The target was an antibiotic biosynthesis monooxygenase from Pseudomonadota.

Target sequence: MKKYHFLAFACKDIISSDHCLPATLARGGPPFRGKTVTVEYIRYVLNRHSGEELVAAYRVAAENLRAAPECLAYELTRCEEDPNSYVLRIRWTSTSDHLQKFRKGPHFPPFFAAIKPFVDEIAEMRHYADTGVAWQR

Starting binder sequence: QLTEEIRRIIRELFKLFERARKKGKSKKEVMKALEKFLEKNGEVLGNFPPFVTAFIKMILDYFLDSSDKKKKKKKQ

A model of the two together, with the target as the first chain:
Amino acid sequence: MKKYHFLAFACKDIISSDHCLPATLARGGPPFRGKTVTVEYIRYVLNRHSGEELVAAYRVAAENLRAAPECLAYELTRCEEDPNSYVLRIRWTSTSDHLQKFRKGPHFPPFFAAIKPFVDEIAEMRHYADTGVAWQR
Amino acid sequence: QLTEEIRRIIRELFKLFERARKKGKSKKEVMKALEKFLEKNGEVLGNFPPFVTAFIKMILDYFLDSSDKKKKKKKQ
Repeated sequence: MKKYHFLAFACKDIISSDHCLPATLARGGPPFRGKTVTVEYIRYVLNRHSGEELVAAYRVAAENLRAAPECLAYELTRCEEDPNSYVLRIRWTSTSDHLQKFRKGPHFPPFFAAIKPFVDEIAEMRHYADTGVAWQR
Repeated sequence: QLTEEIRRIIRELFKLFERARKKGKSKKEVMKALEKFLEKNGEVLGNFPPFVTAFIKMILDYFLDSSDKKKKKKKQ
């Protein structure tokens, strides 16, 4: 009994990222009424594919980011000091919107299908919250 | 950073889903195989940095949601 429930629970907890919950749970203050924009960084360190192949794949994949209203911006850049390293930067309306709307919506399957060959070349994939330290000329 | 052990586990996970699709496995059969796979790799997966968990989740979202729909357009 507990073994099957535990395995199903462990599987869902392992694959869940709900630990990025609103700050109200962390601080004990009033309920947070809104969602906070997050930036996702996905870093690739290529060892089987060329940068041209990755860029071409992302031209196709990016159509699916652009179609999703929860995606606010994206850019793919190449590291000048290490040309095999690339970073995709995506702004999402929130971590929850990324994981609960995009990942469960109609645009994720074609997005993932386009980048699937490169998935084992991802070196880091994380969400980053605004700290208030920002400026733009 | 992914280690080679984690990369191997990821490739085996892709193979699990691809074989199940080719053989026409039911959703129940796929979930059973996935449970066994996660149990077999549980200690390695349980010691992952948090971003590796999110990475596995991305793969599972793709394969589990897609098999749920069974898009008939893929057939001839």

All structures and binding effects described here were inferred by computation, not observed in experiments.

The first candidate carried Lys32→Gly, Phe63→Ile and Ser66→Leu. Binder Lys32 had no steady target contact, while Phe63 and Ser66 only grazed target Lys116 and Pro109, respectively. Built from the starting design, this variant was predicted to be much the weaker binder. It had no reliable pose, and such faint original contacts did not explain the loss, although glycine may have destabilized the second helix.

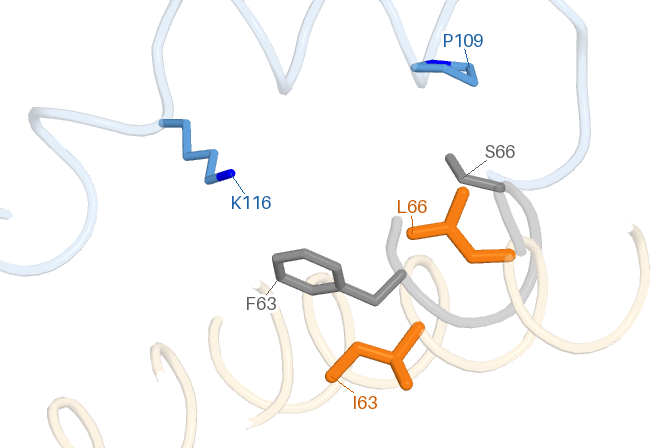
Ser66→Leu and Phe63→Ile are overlaid on the earlier pose near target Pro109 and Lys116, with old side chains gray, new ones orange and target residues blue. These views use one predicted model apiece and draw its polar contacts as dashes; some don't hold up in repeat predictions, and the text doesn't count them.

The next candidate combined Phe14→Trp, Glu39→Asp and Leu60→Ser. Phe14, in the binder's first helix, lay against target Phe112, Lys116 and Val119, Leu60 met target Ile15, and Glu39 had no lasting partner. The binder bearing these substitutions underperformed the starting design in the predictions. Its placement was uncertain. Tryptophan may have crowded a site that suited phenylalanine, or serine may have offered too little nonpolar surface.

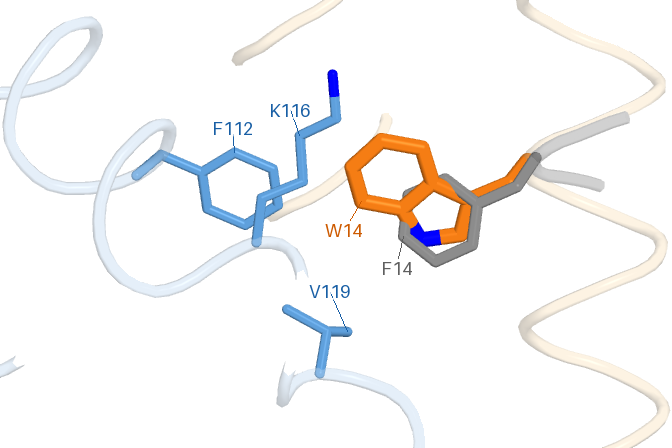
Phe14→Trp is shown with target Phe112, Lys116 and Val119.

Gln1→Asp, Arg7→His and Asp61→Trp came next. Binder Gln1 and Arg7 had hydrogen-bonded to the backbone of target Ala123 and Asp120, respectively, while Asp61 formed a salt bridge with target Arg103 and rested on Phe108. In predicted binding, the advantage went to the starting design by a wide margin. No dependable pose emerged. Tryptophan could not preserve the salt bridge, which was one plausible cause among the three changes.

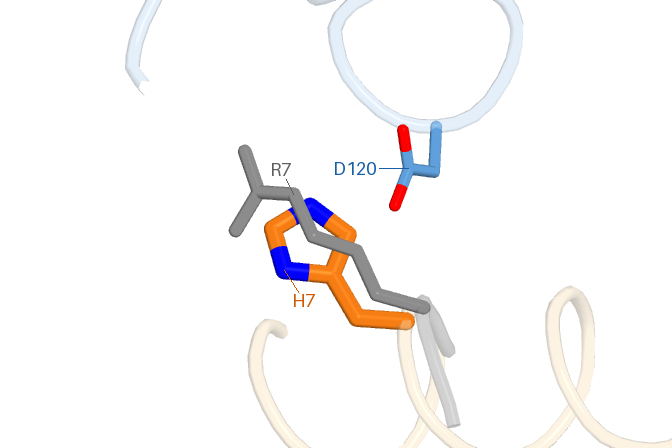
Arg7→His is overlaid on the earlier pose beside target Asp120.

Another candidate introduced Phe14→Tyr, Phe51→Leu and Ile56→Val. Besides Phe14 at its largely nonpolar site, these altered Phe51, which lay on target Glu124 and Arg126, and Ile56, which had no regular contact. With them in place, the binder was predicted to fall far short of the starting design. Its position could not be established. The added hydroxyl at 14 or the smaller side chains at 51 and 56 may have disturbed packing.

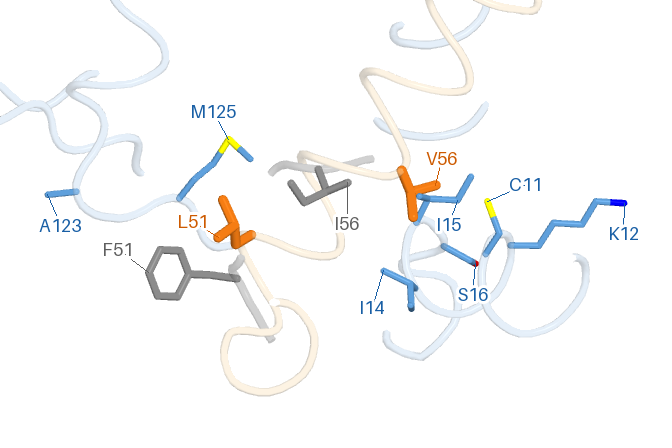
Phe51→Leu and Ile56→Val are overlaid on the earlier pose, with target residues including Cys11, Ile14, Ala123 and Met125.

Gly46→Ala, Thr53→Asp and Asp65→His were then tried. Binder Gly46 had no steady partner, Thr53 touched target Ile14, and Asp65, just past the third helix, brushed target Lys104. Once they were introduced, the predicted interaction persisted essentially unaltered. His65 hydrogen-bonded to the backbone of target Lys104 and Gly105 and packed against Lys104 and Pro109. Ala46 and Asp53 only skimmed the target, and binder Leu38 moved from target Cys11 to Leu7. Gains and losses may have cancelled.

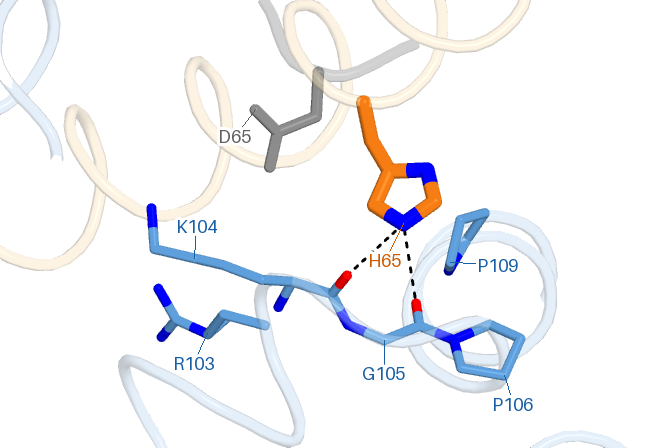
Asp65→His is shown beside target Arg103, Lys104, Gly105 and Pro109.

The following candidate made Glu39→Lys, Leu64→Met and Lys71→Glu, all at binder positions without steady target contacts. It was predicted to be neither stronger nor weaker than the starting design. Lys39 just reached target Leu7, the other two stayed clear, and binder Thr53 lost target Ile14. Even two charge reversals seemed tolerable outside the main interface.

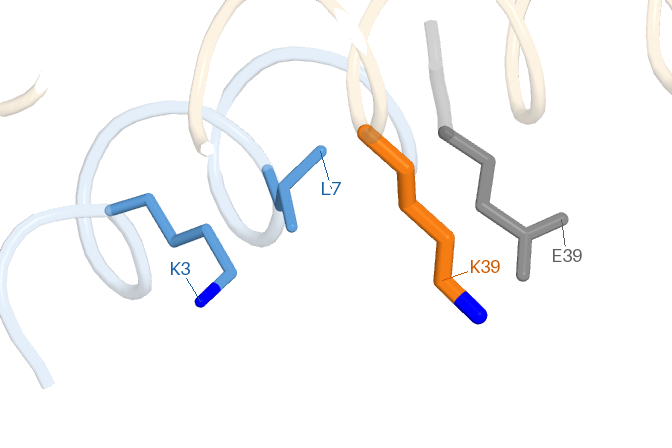
Glu39→Lys is shown near target Lys3 and Leu7.

Leu38→Glu, Phe51→Ala and Thr53→Tyr replaced binder residues that had packed on target Cys11, on Glu124 and Arg126, and on Ile14, respectively. This candidate underperformed the starting design in computed binding. It yielded no trustworthy pose. A charge at a nonpolar contact, the loss of an aromatic ring and added bulk at 53 could each have contributed.

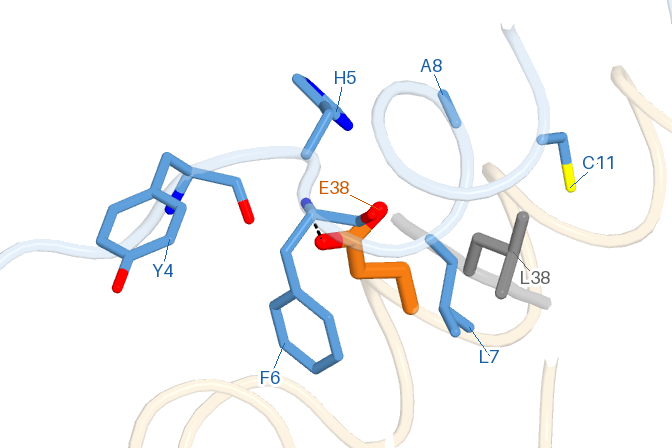
Leu38→Glu is shown with target residues including Tyr4, Leu7 and Cys11.

Phe55→Val was next combined with Leu64→Met and Asp65→His. Phe55, in the binder's third helix, had lain on target Val119, Ile122 and Met125, whereas Leu64 had no regular partner and Asp65 only grazed target Lys104. In predicted binding, the advantage went to the variant by a wide margin, and it became the best design so far, carrying all three substitutions forward.

Val55 kept target Ile122 and Met125, His65 again made its backbone hydrogen bonds, and Met64 stayed clear. Binder Ile10, Leu38 and Phe51 gained target Asp120, Leu7 and Ile122, respectively, while the Gln1 hydrogen bond and the Phe51 contact with target Arg126 disappeared. The smaller valine may have let the helix settle closer. Since Met64 and His65 had each appeared in a tie, Val55 was a likely contributor, but it was never tested alone.

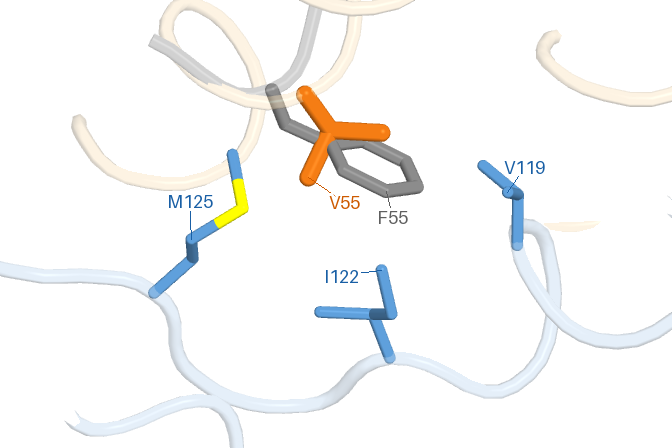
Phe55→Val is shown against target Val119, Ile122 and Met125.

The next candidate added Met31→Tyr, Ala54→Leu and Leu60→Tyr. In the best design so far, Met31 and Leu60 packed on target Ile15 and Ile14, and Ala54 brushed target Met125. With these substitutions in place, the binder matched that design in the predictions. Leu54 packed on Met125, but neither tyrosine held a target contact. Together with shifts elsewhere, this suggested an even trade of nonpolar packing.

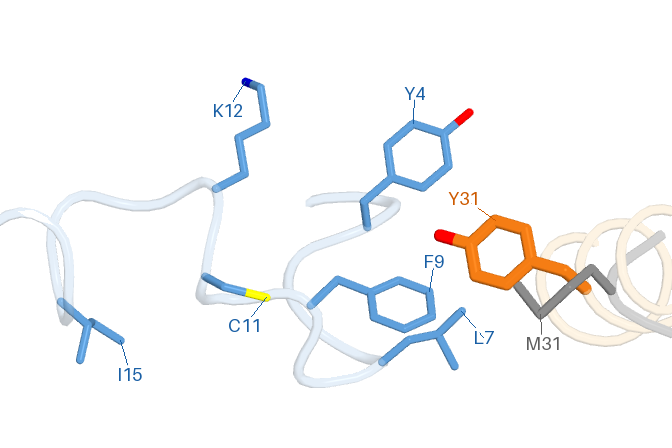
Met31→Tyr is shown near target residues including Cys11, Lys12 and Ile15.

Lys27→Leu, Asn41→Ile and Gly46→Pro all fell in the binder's second helix. Of the original residues, only Gly46 touched the target, lightly, at Phe6. Once they were introduced, the predicted interaction weakened. Pro46 packed on target Lys3, Leu27 grazed target Ile15, and Ile41 found no partner. These contacts did not explain the decline, though proline may have strained a backbone that had accepted alanine.

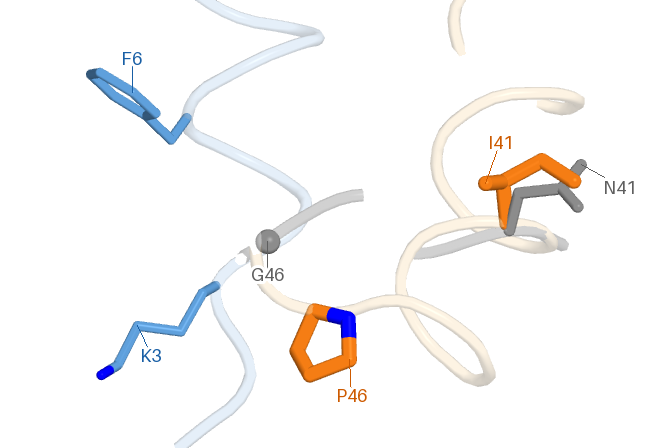
Gly46→Pro and Asn41→Ile are shown with target Lys3 and Phe6.

Arg11→Ala, Met58→Glu and Tyr62→Ile followed. Binder Arg11 had formed a salt bridge with target Asp120, though it also lay near the like-charged target Arg48. Met58 packed on target Arg103, Phe108, Phe112 and Met125, and Tyr62 on Phe108, Pro109 and Phe112. This variant was predicted to bind far more weakly than the best design so far. No credible pose was found. Burying glutamate among aromatic rings was probably costly, as removing the tyrosine ring and the salt bridge may also have been.

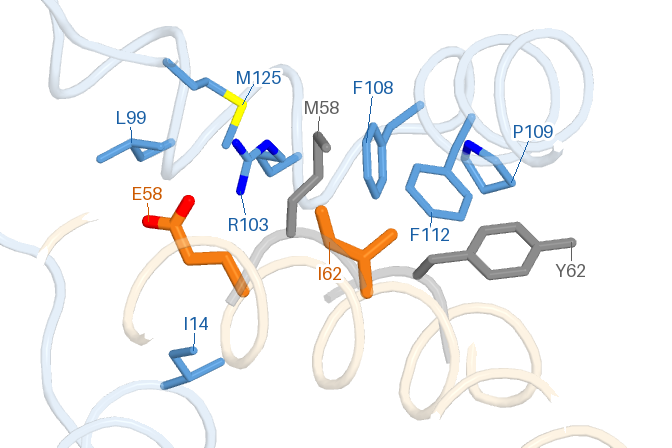
Tyr62→Ile and Met58→Glu are overlaid on the earlier pose near target Arg103, Phe108, Pro109, Phe112 and Met125.

Another candidate carried Glu18→Asp, Ile59→Val and His65→Ile. Binder Glu18 had paired with target Lys116, Ile59 met target Phe112 and Val119, and His65 hydrogen-bonded to the target backbone. In the predictions, this binder performed like the best design so far. Asp18 lost the salt bridge, Val59 kept only Phe112, and Ile65 packed on target Lys104 and Pro109 without hydrogen bonds. Those polar links appeared dispensable, although a new hydrogen bond from binder Arg7 to target Asn47 may have compensated.

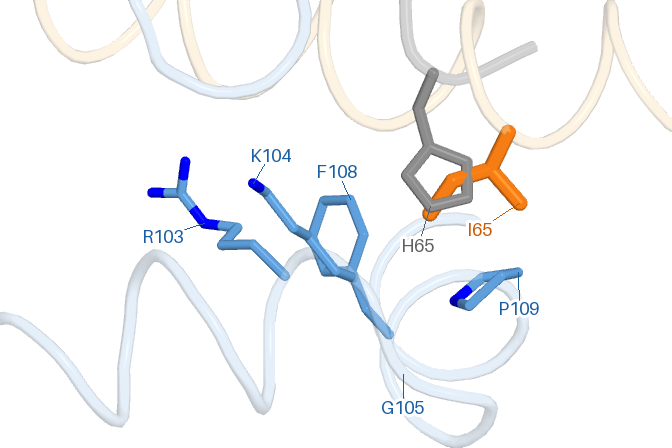
His65→Ile is shown beside target Arg103, Lys104, Gly105 and Pro109.

Gln1→Asp, Arg7→Lys and Thr53→Asp were then combined. By this stage binder Gln1 only brushed target Ala123, Arg7 rested on target Asn47, and Thr53 had no steady contact. In predicted binding, the advantage went to the variant, which became the best design so far with all three substitutions retained.

Lys7 hydrogen-bonded to Asn47 and packed on target Asp120, whose negative charge plausibly suited it, while binder Arg11 stopped packing there. Asp1 made no contact. Asp53 and binder Ile56 settled on target Leu7, and the backbone of binder Phe48 hydrogen-bonded to target Lys3. Asp1 and Asp53 had both appeared earlier without a gain, but in different company, so no single substitution could take the credit.

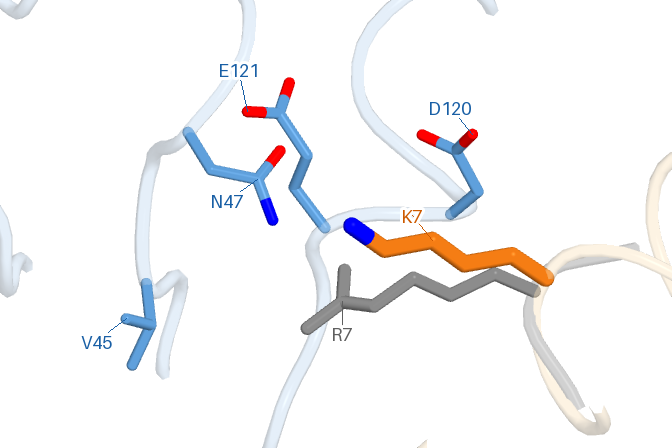
Arg7→Lys is shown near target Val45, Asn47, Asp120 and Glu121.

Thr3→Ser, Ser67→Ala and Lys69→Glu altered binder loop residues that had no regular target partners. With them in place, the binder was predicted to underperform the best design so far. The new residues also stayed clear, yet the pose shifted. Binder Met31 lost target Ile15, Leu34 lost target Cys11, and the Phe48 hydrogen bond vanished. The effect was presumably indirect, and its origin was unclear.

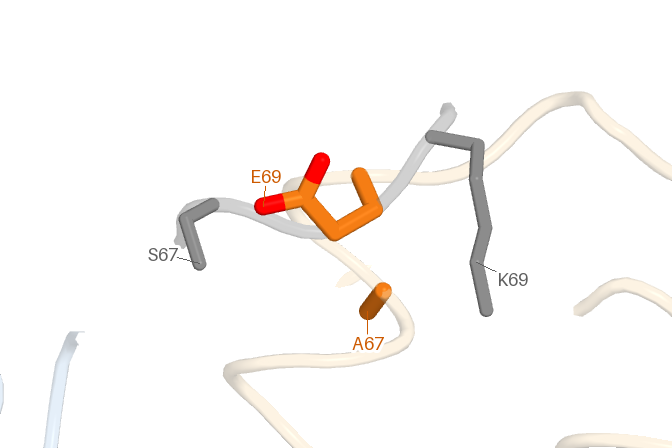
Ser67→Ala and Lys69→Glu are shown with the old binder overlaid on the new pose and no target residue near enough to draw.

The next candidate made Leu34→Met, Phe48→Tyr and Lys57→Val. Binder Leu34 had packed on target Cys11, Phe48 bonded through its backbone to target Lys3, and Lys57 lay along target Ala10 and Ile14. Once they were introduced, the modelled interaction weakened. Tyr48 preserved the hydrogen bond, but Met34 and Val57 made only glancing contacts, and binder His65 lost its bond to target Gly105. Valine probably lacked the reach of lysine's long hydrocarbon stem, and methionine may have fitted less snugly than leucine.

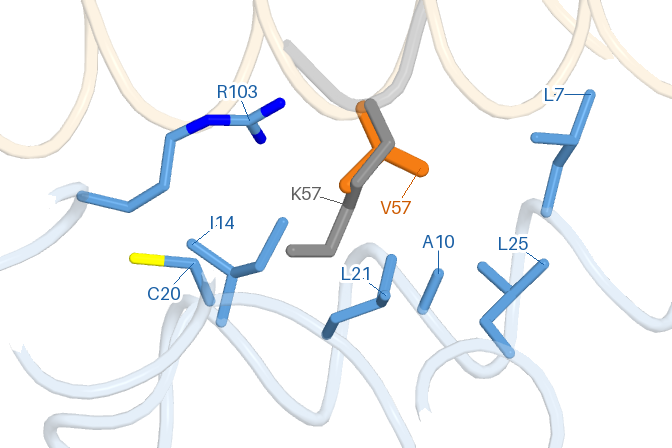
Lys57→Val is shown with target residues including Leu7, Ala10, Ile14 and Arg103.

Lys15→Ala, Glu39→Lys and Glu43→Asp changed binder helix positions without lasting target contacts. The variant was predicted to be neither stronger nor weaker than the best design so far. Lys39 packed on target Tyr4, while Ala15 and Asp43 stayed clear. A peripheral contact apparently added little, and the substitutions were not kept.

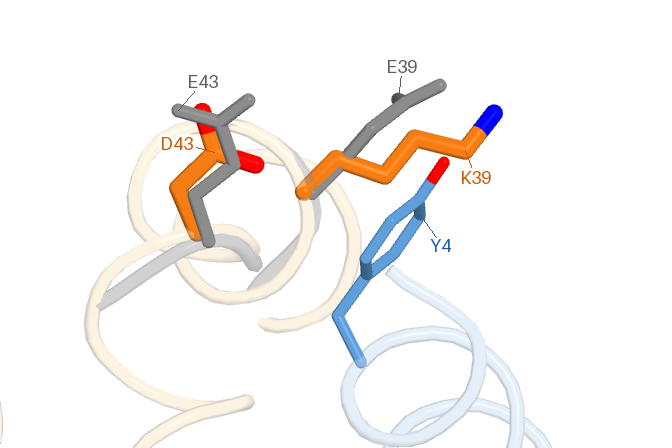
Glu39→Lys and Glu43→Asp are shown with target Tyr4.

The best design overall therefore carried Gln1→Asp, Arg7→Lys, Thr53→Asp, Phe55→Val, Leu64→Met and Asp65→His. It was predicted to bind far better than the starting design, with a confidently modelled interface.

Final binder sequence: DLTEEIKRIIRELFKLFERARKKGKSKKEVMKALEKFLEKNGEVLGNFPPFVDAVIKMILDYFMHSSDKKKKKKKQ

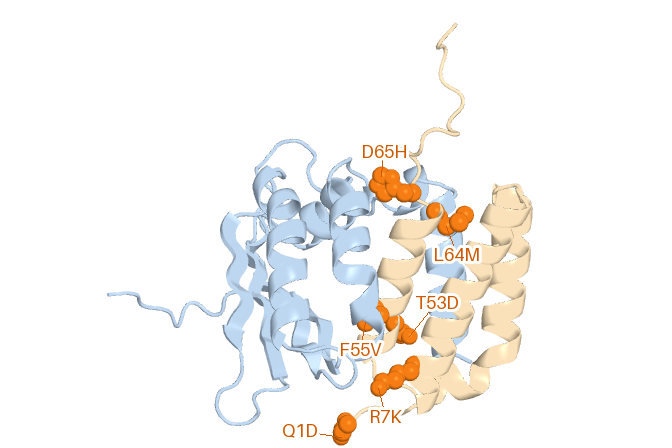
The final complex is shown with the target pale blue, the binder pale orange and side chains that differ from the start as orange spheres.

The predictions favored a binder that covered two largely nonpolar target surfaces, though every substitution was judged within a group. On the first, binder Phe14, Met58, Ile59 and Tyr62 gathered around target Phe112 and its neighbors, with aromatic Phe51 and compact Val55 at Ile122. On the second, target Leu7, Cys11, Ile14 and Ile15 were covered mainly by aliphatic side chains at binder positions 31, 34, 38, 45, 56, 60 and 64, aided by the long Lys57.

At the rim, the predictions favored an acid at binder position 61 facing target Arg103, lysine at 7 near target Asn47 and Asp120, and histidine or isoleucine at 65 against target Lys104 and Pro109. They disfavored candidates that put charges at binder positions 38 or 58, replaced Phe14, Phe51, Asp61 or Tyr62, shortened Lys57, or placed glycine or proline in the second helix.